Side-chain changes in a nanobody designed against an EthD domain-containing protein

The target is an EthD domain-containing protein from Actinomycetes, and the sequence used may represent one domain of it.

Target sequence: MAESLLLAWASPASQESLAEFDTWYDEVHIPELRAAIPSISRVQRFQLVDPANGPTGRYLAVYEMDDADVAAAAAALGGGVKSGRIRMTAAMDTAITPPVTQWYQAHQA

The site combines a helical stretch from V70 to K82, strand residues W9 and V100 to W103, and loop residues between M88 and P99. The binder is a 113-residue nanobody, numbered sequentially rather than by an antibody scheme.

Starting design: QVQLVESGGGLVQPGRSLRLSCAASGYTITFHDMAWYRQAPGKQRELVASIAFYGLASYADSVKGRFTISRDNGKNTVYLQMNSLKPEDTAVYYCNVGLDEYWGQGTQVTVSS

This is the structural model for those sequences.
Amino acid sequence: MAESLLLAWASPASQESLAEFDTWYDEVHIPELRAAIPSISRVQRFQLVDPANGPTGRYLAVYEMDDADVAAAAAALGGGVKSGRIRMTAAMDTAITPPVTQWYQAHQA
Amino acid sequence: QVQLVESGGGLVQPGRSLRLSCAASGYTITFHDMAWYRQAPGKQRELVASIAFYGLASYADSVKGRFTISRDNGKNTVYLQMNSLKPEDTAVYYCNVGLDEYWGQGTQVTVSS
Repeated sequence: MAESLLLAWASPASQESLAEFDTWYDEVHIPELRAAIPSISRVQRFQLVDPANGPTGRYLAVYEMDDADVAAAAAALGGGVKSGRIRMTAAMDTAITPPVTQWYQAHQA
Repeated sequence: QVQLVESGGGLVQPGRSLRLSCAASGYTITFHDMAWYRQAPGKQRELVASIAFYGLASYADSVKGRFTISRDNGKNTVYLQMNSLKPEDTAVYYCNVGLDEYWGQGTQVTVSS
């Protein structure tokens, strides 16, 4: 059962970049995040859908973690990017819909 | 509580530079994505630049090469260096915390001869 989540929004730089973006995300980025954050137990990618108009060009990766320490996970992600251990891609949009992250803990009333 | 305070705006001539600051209090920005937006009279608020918590910067096409976003987590502050200013850069500039809806009150930038 997940103790915390990372929601990572990122979009391809263009329609022409979509295949490269997907390949990088699935084959490079997710494995590197899992290595940096061992508490990641499940990852699933989603496409944003407008219920009236269908799929959009916006994508979300949901990382489930078995550890509630979101600060440690965020530090590991940031350190991995800075060191080059977690690679980015030019196929990701950094103009119109830049990447955005959100961190969540399980809410227990 | 949480406050984002923008400063550094002013009236400048075309071609000049300004540096905006956004100081956060009651809120630690270290692991948050930060952004600058601007709104000119009669226009929708638009994204100018953003910086991921891990340092990746993104820019609107209209400001690429002229503006630089940066962050200093030790000072809990985000900056926007604006070079080669044009009249079309005239707007109120707002600091924002990523997907969170915290906004500053804005700082006016006016570029006019």

All structures and binding effects are computed predictions, with no experimental measurements behind them. Each candidate is compared with its parent, the best design up to that point. Changed residues always belong to the binder.

The first candidate, F31Y, adds a hydroxyl to a CDR1 ring that rests on the target's A71, A74 and A75. Affinity is expected to stay about the same, and the parent is kept. Y31 retains A74 and A75 but leaves A71, and its hydroxyl finds no evident partner among these alanines.

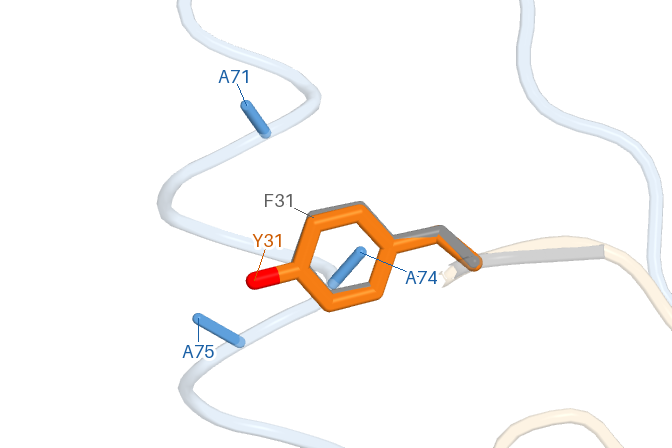
F31Y near target A71, A74 and A75, with the old side chain gray, the new one orange and target residues blue. Only one of the repeated predictions is pictured each time, with dashes for its possible hydrogen bonds; some don't hold up in repeat predictions, and the text doesn't count them.

Y54S shortens a CDR2 residue that lies against target V81 and M88. This is expected to reduce affinity greatly and is dropped. No reliable pose emerges, plausibly because serine cannot cover the nonpolar surface that the ring does.

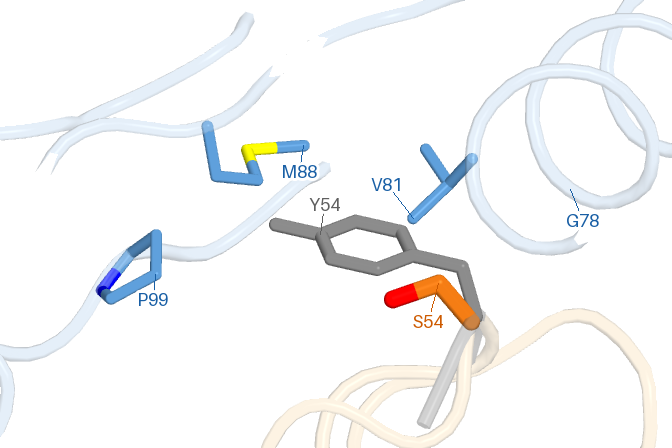
Y54S laid onto the parent's pose, with target G78, V81, M88 and P99.

The neighboring F53 contacts target A74, L77, T101 and W103, and F53L replaces its ring with a branched chain. A large reduction in affinity is expected, so F53 stays. The complex cannot be modelled with confidence, suggesting that bridging helix and strand takes a broad ring as well as hydrophobicity.

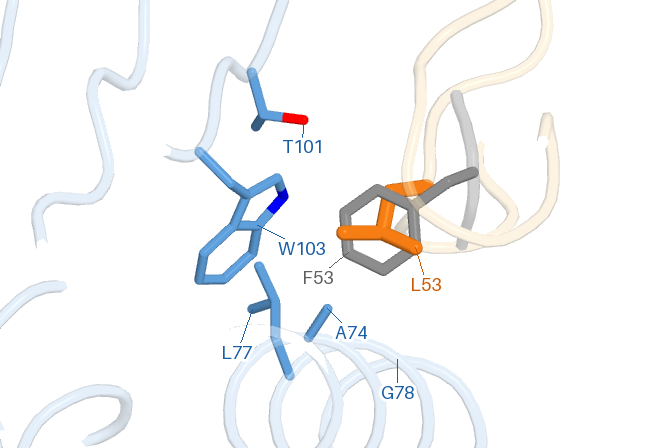
F53L with target A74, L77, G78, T101 and W103.

In CDR3, L99S alters a leucine that sits on target V100 and Q102. It is expected to reduce affinity and is set aside. S99 keeps only Q102, and the loss of nonpolar cover over V100 probably explains the cost.

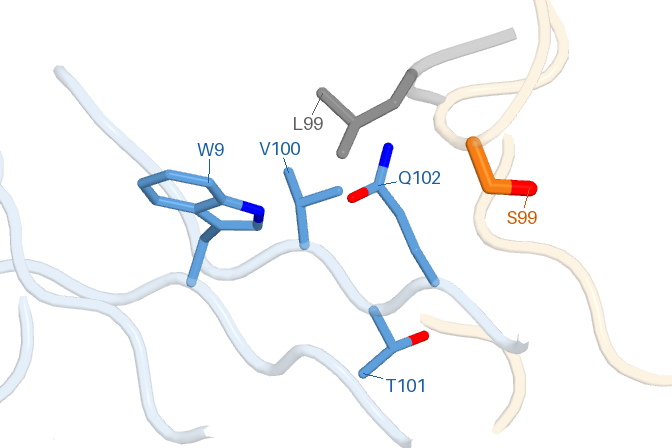
L99S with target W9, V100, T101 and Q102.

A52M lengthens a CDR2 residue that has no persistent target contact. The change is expected to enhance affinity, and this candidate becomes the parent. M52 reaches target P99 and V100, so its flexible, nonpolar chain appears to fill space that alanine leaves empty.

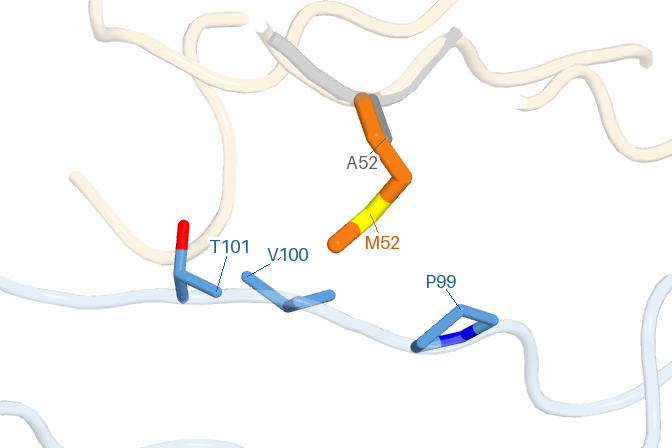
A52M with target P99, V100 and T101.

D33E extends the CDR1 aspartate that hydrogen-bonds to both the backbone and side chain of target T101. Reduced affinity is expected, and D33 remains. E33 preserves this bonding and adds packing on V100 and T101, while binder L47 and S50 gain target I96 and P98. However, binder F31, M52 and Y54 lose A75, V100 and M88, respectively. The longer chain may hold its bonds only by shifting the surrounding interface.

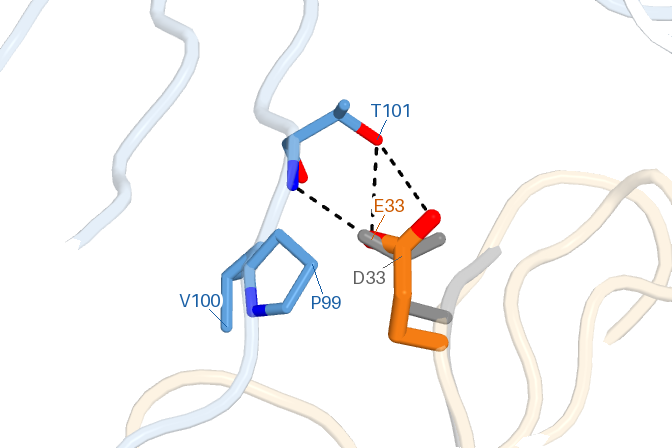
D33E with target P99, V100 and T101.

F53Y adds a hydroxyl to the ring that now rests on target A74, L77 and W103. Affinity is expected to be essentially unchanged, leaving the parent in place. Y53 keeps this packing and hydrogen-bonds to the A74 backbone, a gain perhaps offset by the cost of taking the hydroxyl out of water.

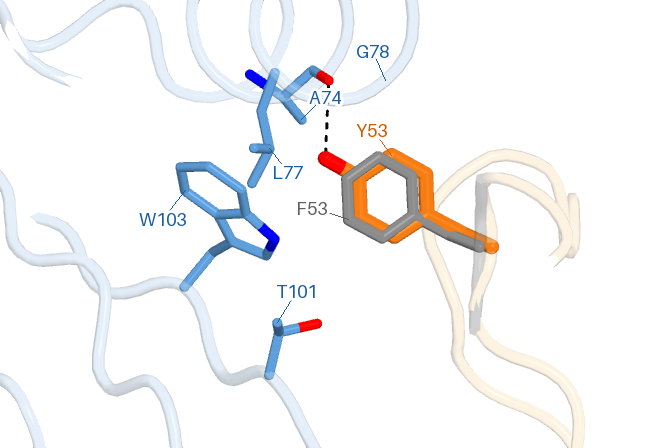
F53Y with target A74, L77, G78, T101 and W103.

S58 in CDR2 hydrogen-bonds to the target's T94 backbone and lies against T94 and P98. S58R, which introduces a long cationic chain, is expected to reduce affinity and is not adopted. R58 keeps only the T94 packing. Binder L47 and S50 gain target A95 and P98, but F31, M52 and Y54 again lose A75, V100 and M88. Arginine may be too bulky to settle against this loop.

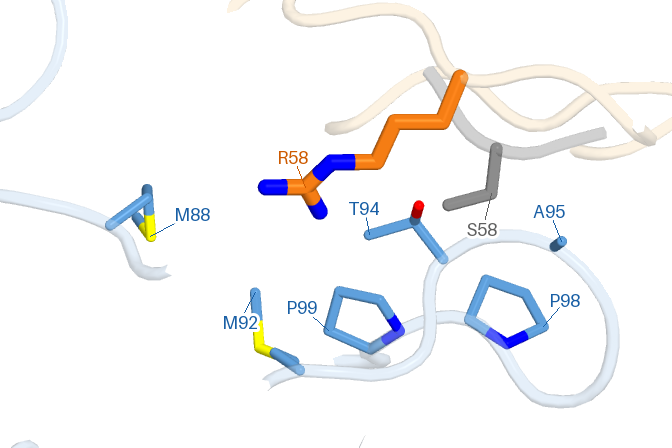
S58R with target M88, M92, T94, A95, P98 and P99.

D100Q removes a negative charge from a CDR3 position without lasting target contact. No appreciable change in affinity is expected, and the parent stands. Q100 also stays clear of the target, which probably explains the indifference.

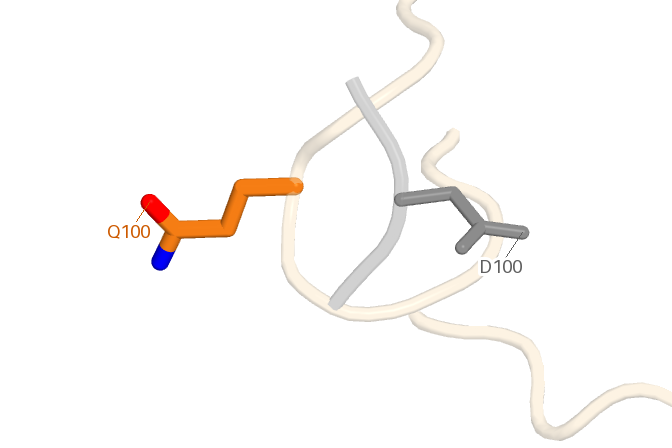
D100Q, with the old binder laid onto the new pose and no target residue close enough to draw.

D33F puts an aromatic ring in place of the carboxylate bonded to target T101. It is expected to reduce affinity sharply and is discarded. No dependable pose is found, consistent with a bulky side chain that cannot accept hydrogen bonds from T101.

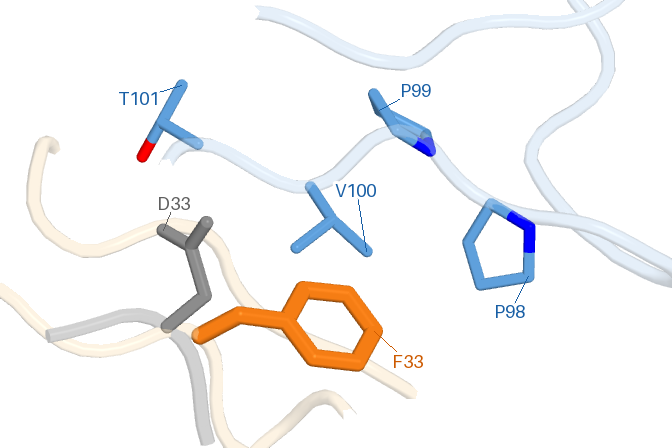
D33F with target P98, P99, V100 and T101.

S58N places a small amide where serine bonds to the target's T94 backbone and contacts T94 and P98. Enhanced affinity is expected, making A52M/S58N the parent. N58 keeps the packing without the hydrogen bond, while binder L56 gains target V81 and M52 loses V100. Asparagine may fit the loop more snugly, although the contacts do not clearly explain the benefit.

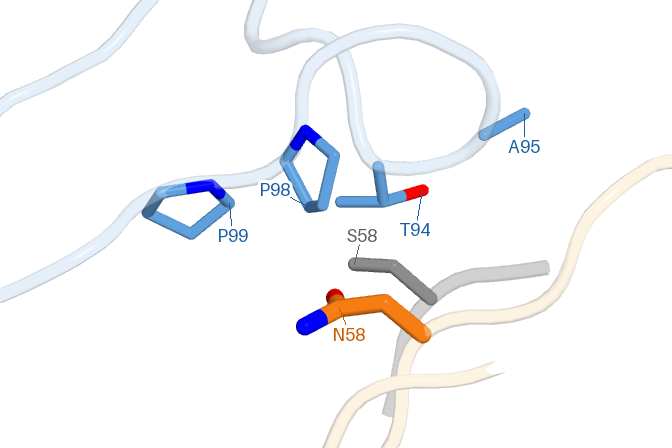
S58N with target T94, A95, P98 and P99.

L99D introduces a carboxylate where leucine now meets target W9, V100 and Q102. This is expected to reduce affinity substantially, so L99 is retained. D99 only grazes V100 and Q102, and binder L56 loses target V81. Together with the serine result, this suggests a need for nonpolar bulk, with a charge being especially costly beside W9 and V100.

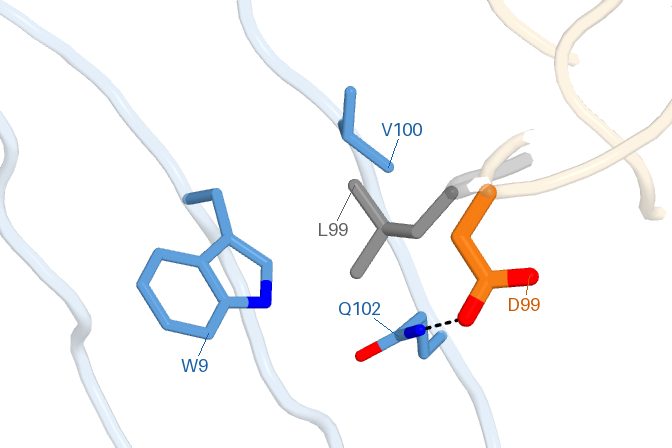
L99D with target W9, V100 and Q102.

F31L trades the CDR1 ring, now on target A71 and A74, for a smaller aliphatic chain. The candidate is expected to enhance affinity, and F31L/A52M/S58N becomes the parent. L31 only brushes V70, A71, A74 and W103. Elsewhere, binder L47 gains target A95 and I96 and S50 gains P98, while L56 loses V81. Less bulk at the helix may let the binder sit closer to the loop, though similar gains accompany D33E and S58R without a net benefit.

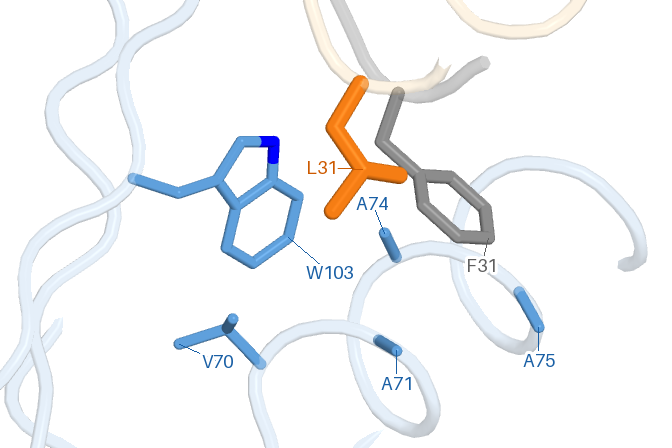
F31L with target V70, A71, A74, A75 and W103.

N58S restores serine where asparagine lies on target T94 and P98. A large reduction in affinity is expected, and N58 is kept. S58 holds that packing and regains the T94 backbone bond, and binder L31, M52 and Y54 pick up target A74, V100 and M88. Yet L47 loses A95 and I96, and S50 loses P98. The penalty exceeds the earlier gain from S58N, hinting that L31 depends on N58 for a favorable seating.

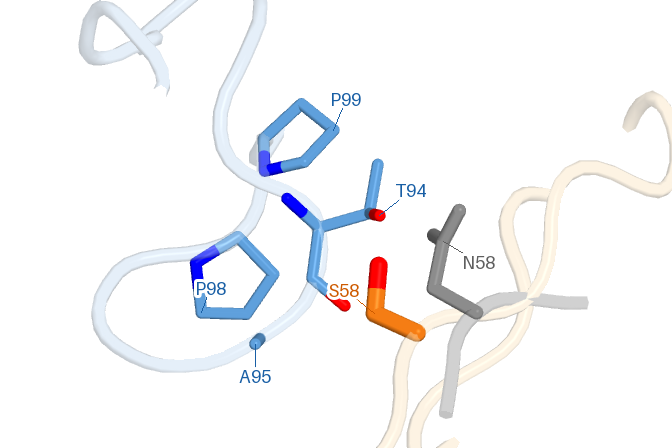
N58S with target T94, A95, P98 and P99.

Y54H substitutes a smaller, more polar ring for the tyrosine now against target G78 and V81. It is expected to reduce affinity and goes no further. H54 touches the same residues, so contacts alone do not explain the result. Poorer nonpolar coverage would fit both this and the more severe serine outcome.

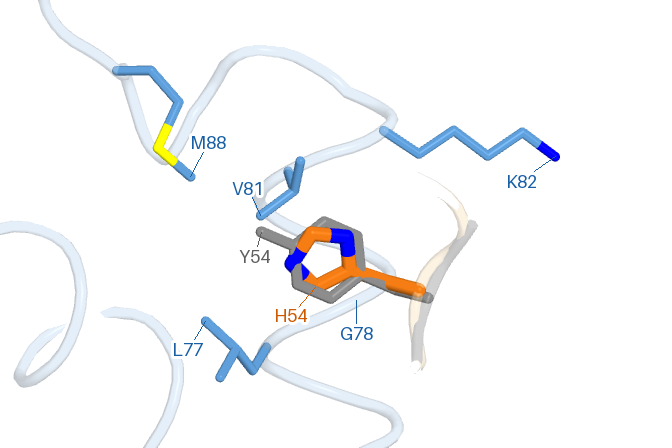
Y54H with target L77, G78, V81, K82 and M88.

Y59G removes the side chain of a CDR2 residue that now only skims target T94 and A95. Affinity is expected to be reduced, and the parent is unchanged. G59 skims the same residues, while binder L31 gains target A74 and L99 loses Q102. The cause may be indirect, since glycine can loosen the backbone next to N58.

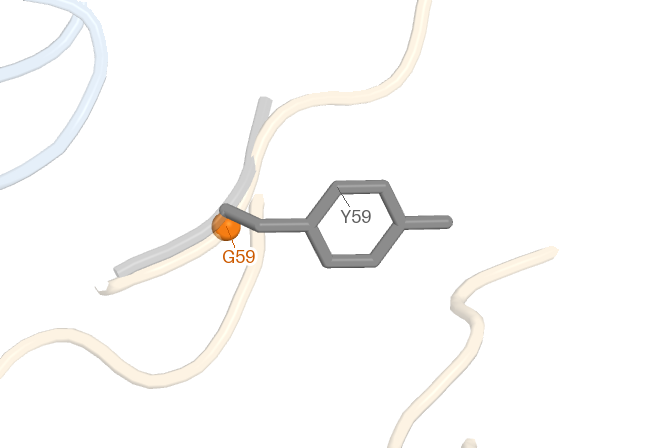
Y59G, with no target residue close enough to draw.

The best design overall is F31L/A52M/S58N. Its interface is modelled with confidence, and it is expected to have greatly enhanced affinity relative to the start.

Final design: QVQLVESGGGLVQPGRSLRLSCAASGYTITLHDMAWYRQAPGKQRELVASIMFYGLANYADSVKGRFTISRDNGKNTVYLQMNSLKPEDTAVYYCNVGLDEYWGQGTQVTVSS

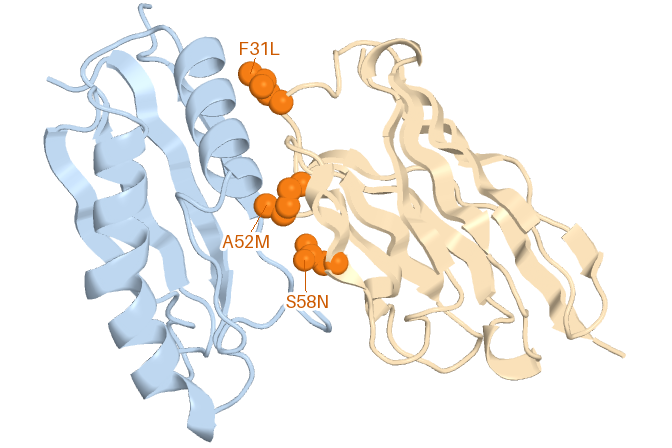
The final complex, with the target pale blue, the binder pale orange and side chains differing from the start as orange spheres.

Against this target, the predictions favor nonpolar packing around a short polar anchor, binder D33 bonded to target T101. They favor a phenylalanine or tyrosine ring at binder position 53 against A74, L77 and W103, tyrosine at 54 over G78 and V81, and leucine at 99 against W9, V100 and Q102. The target loop from T94 to P99 is best served by methionine at 52 and asparagine at 58, alongside binder L47 and S50, which were not varied. Leucine is preferred to a ring at 31, at least with N58 present, and tyrosine to glycine at 59, while position 100 accepts aspartate or glutamine.

The predictions disfavor lengthening D33 or making it aromatic, shrinking the rings at 53 and 54, placing polar or charged residues at 99, and using arginine at 58. An extra hydrogen bond, as with Y53 or S58, does not by itself improve predicted affinity.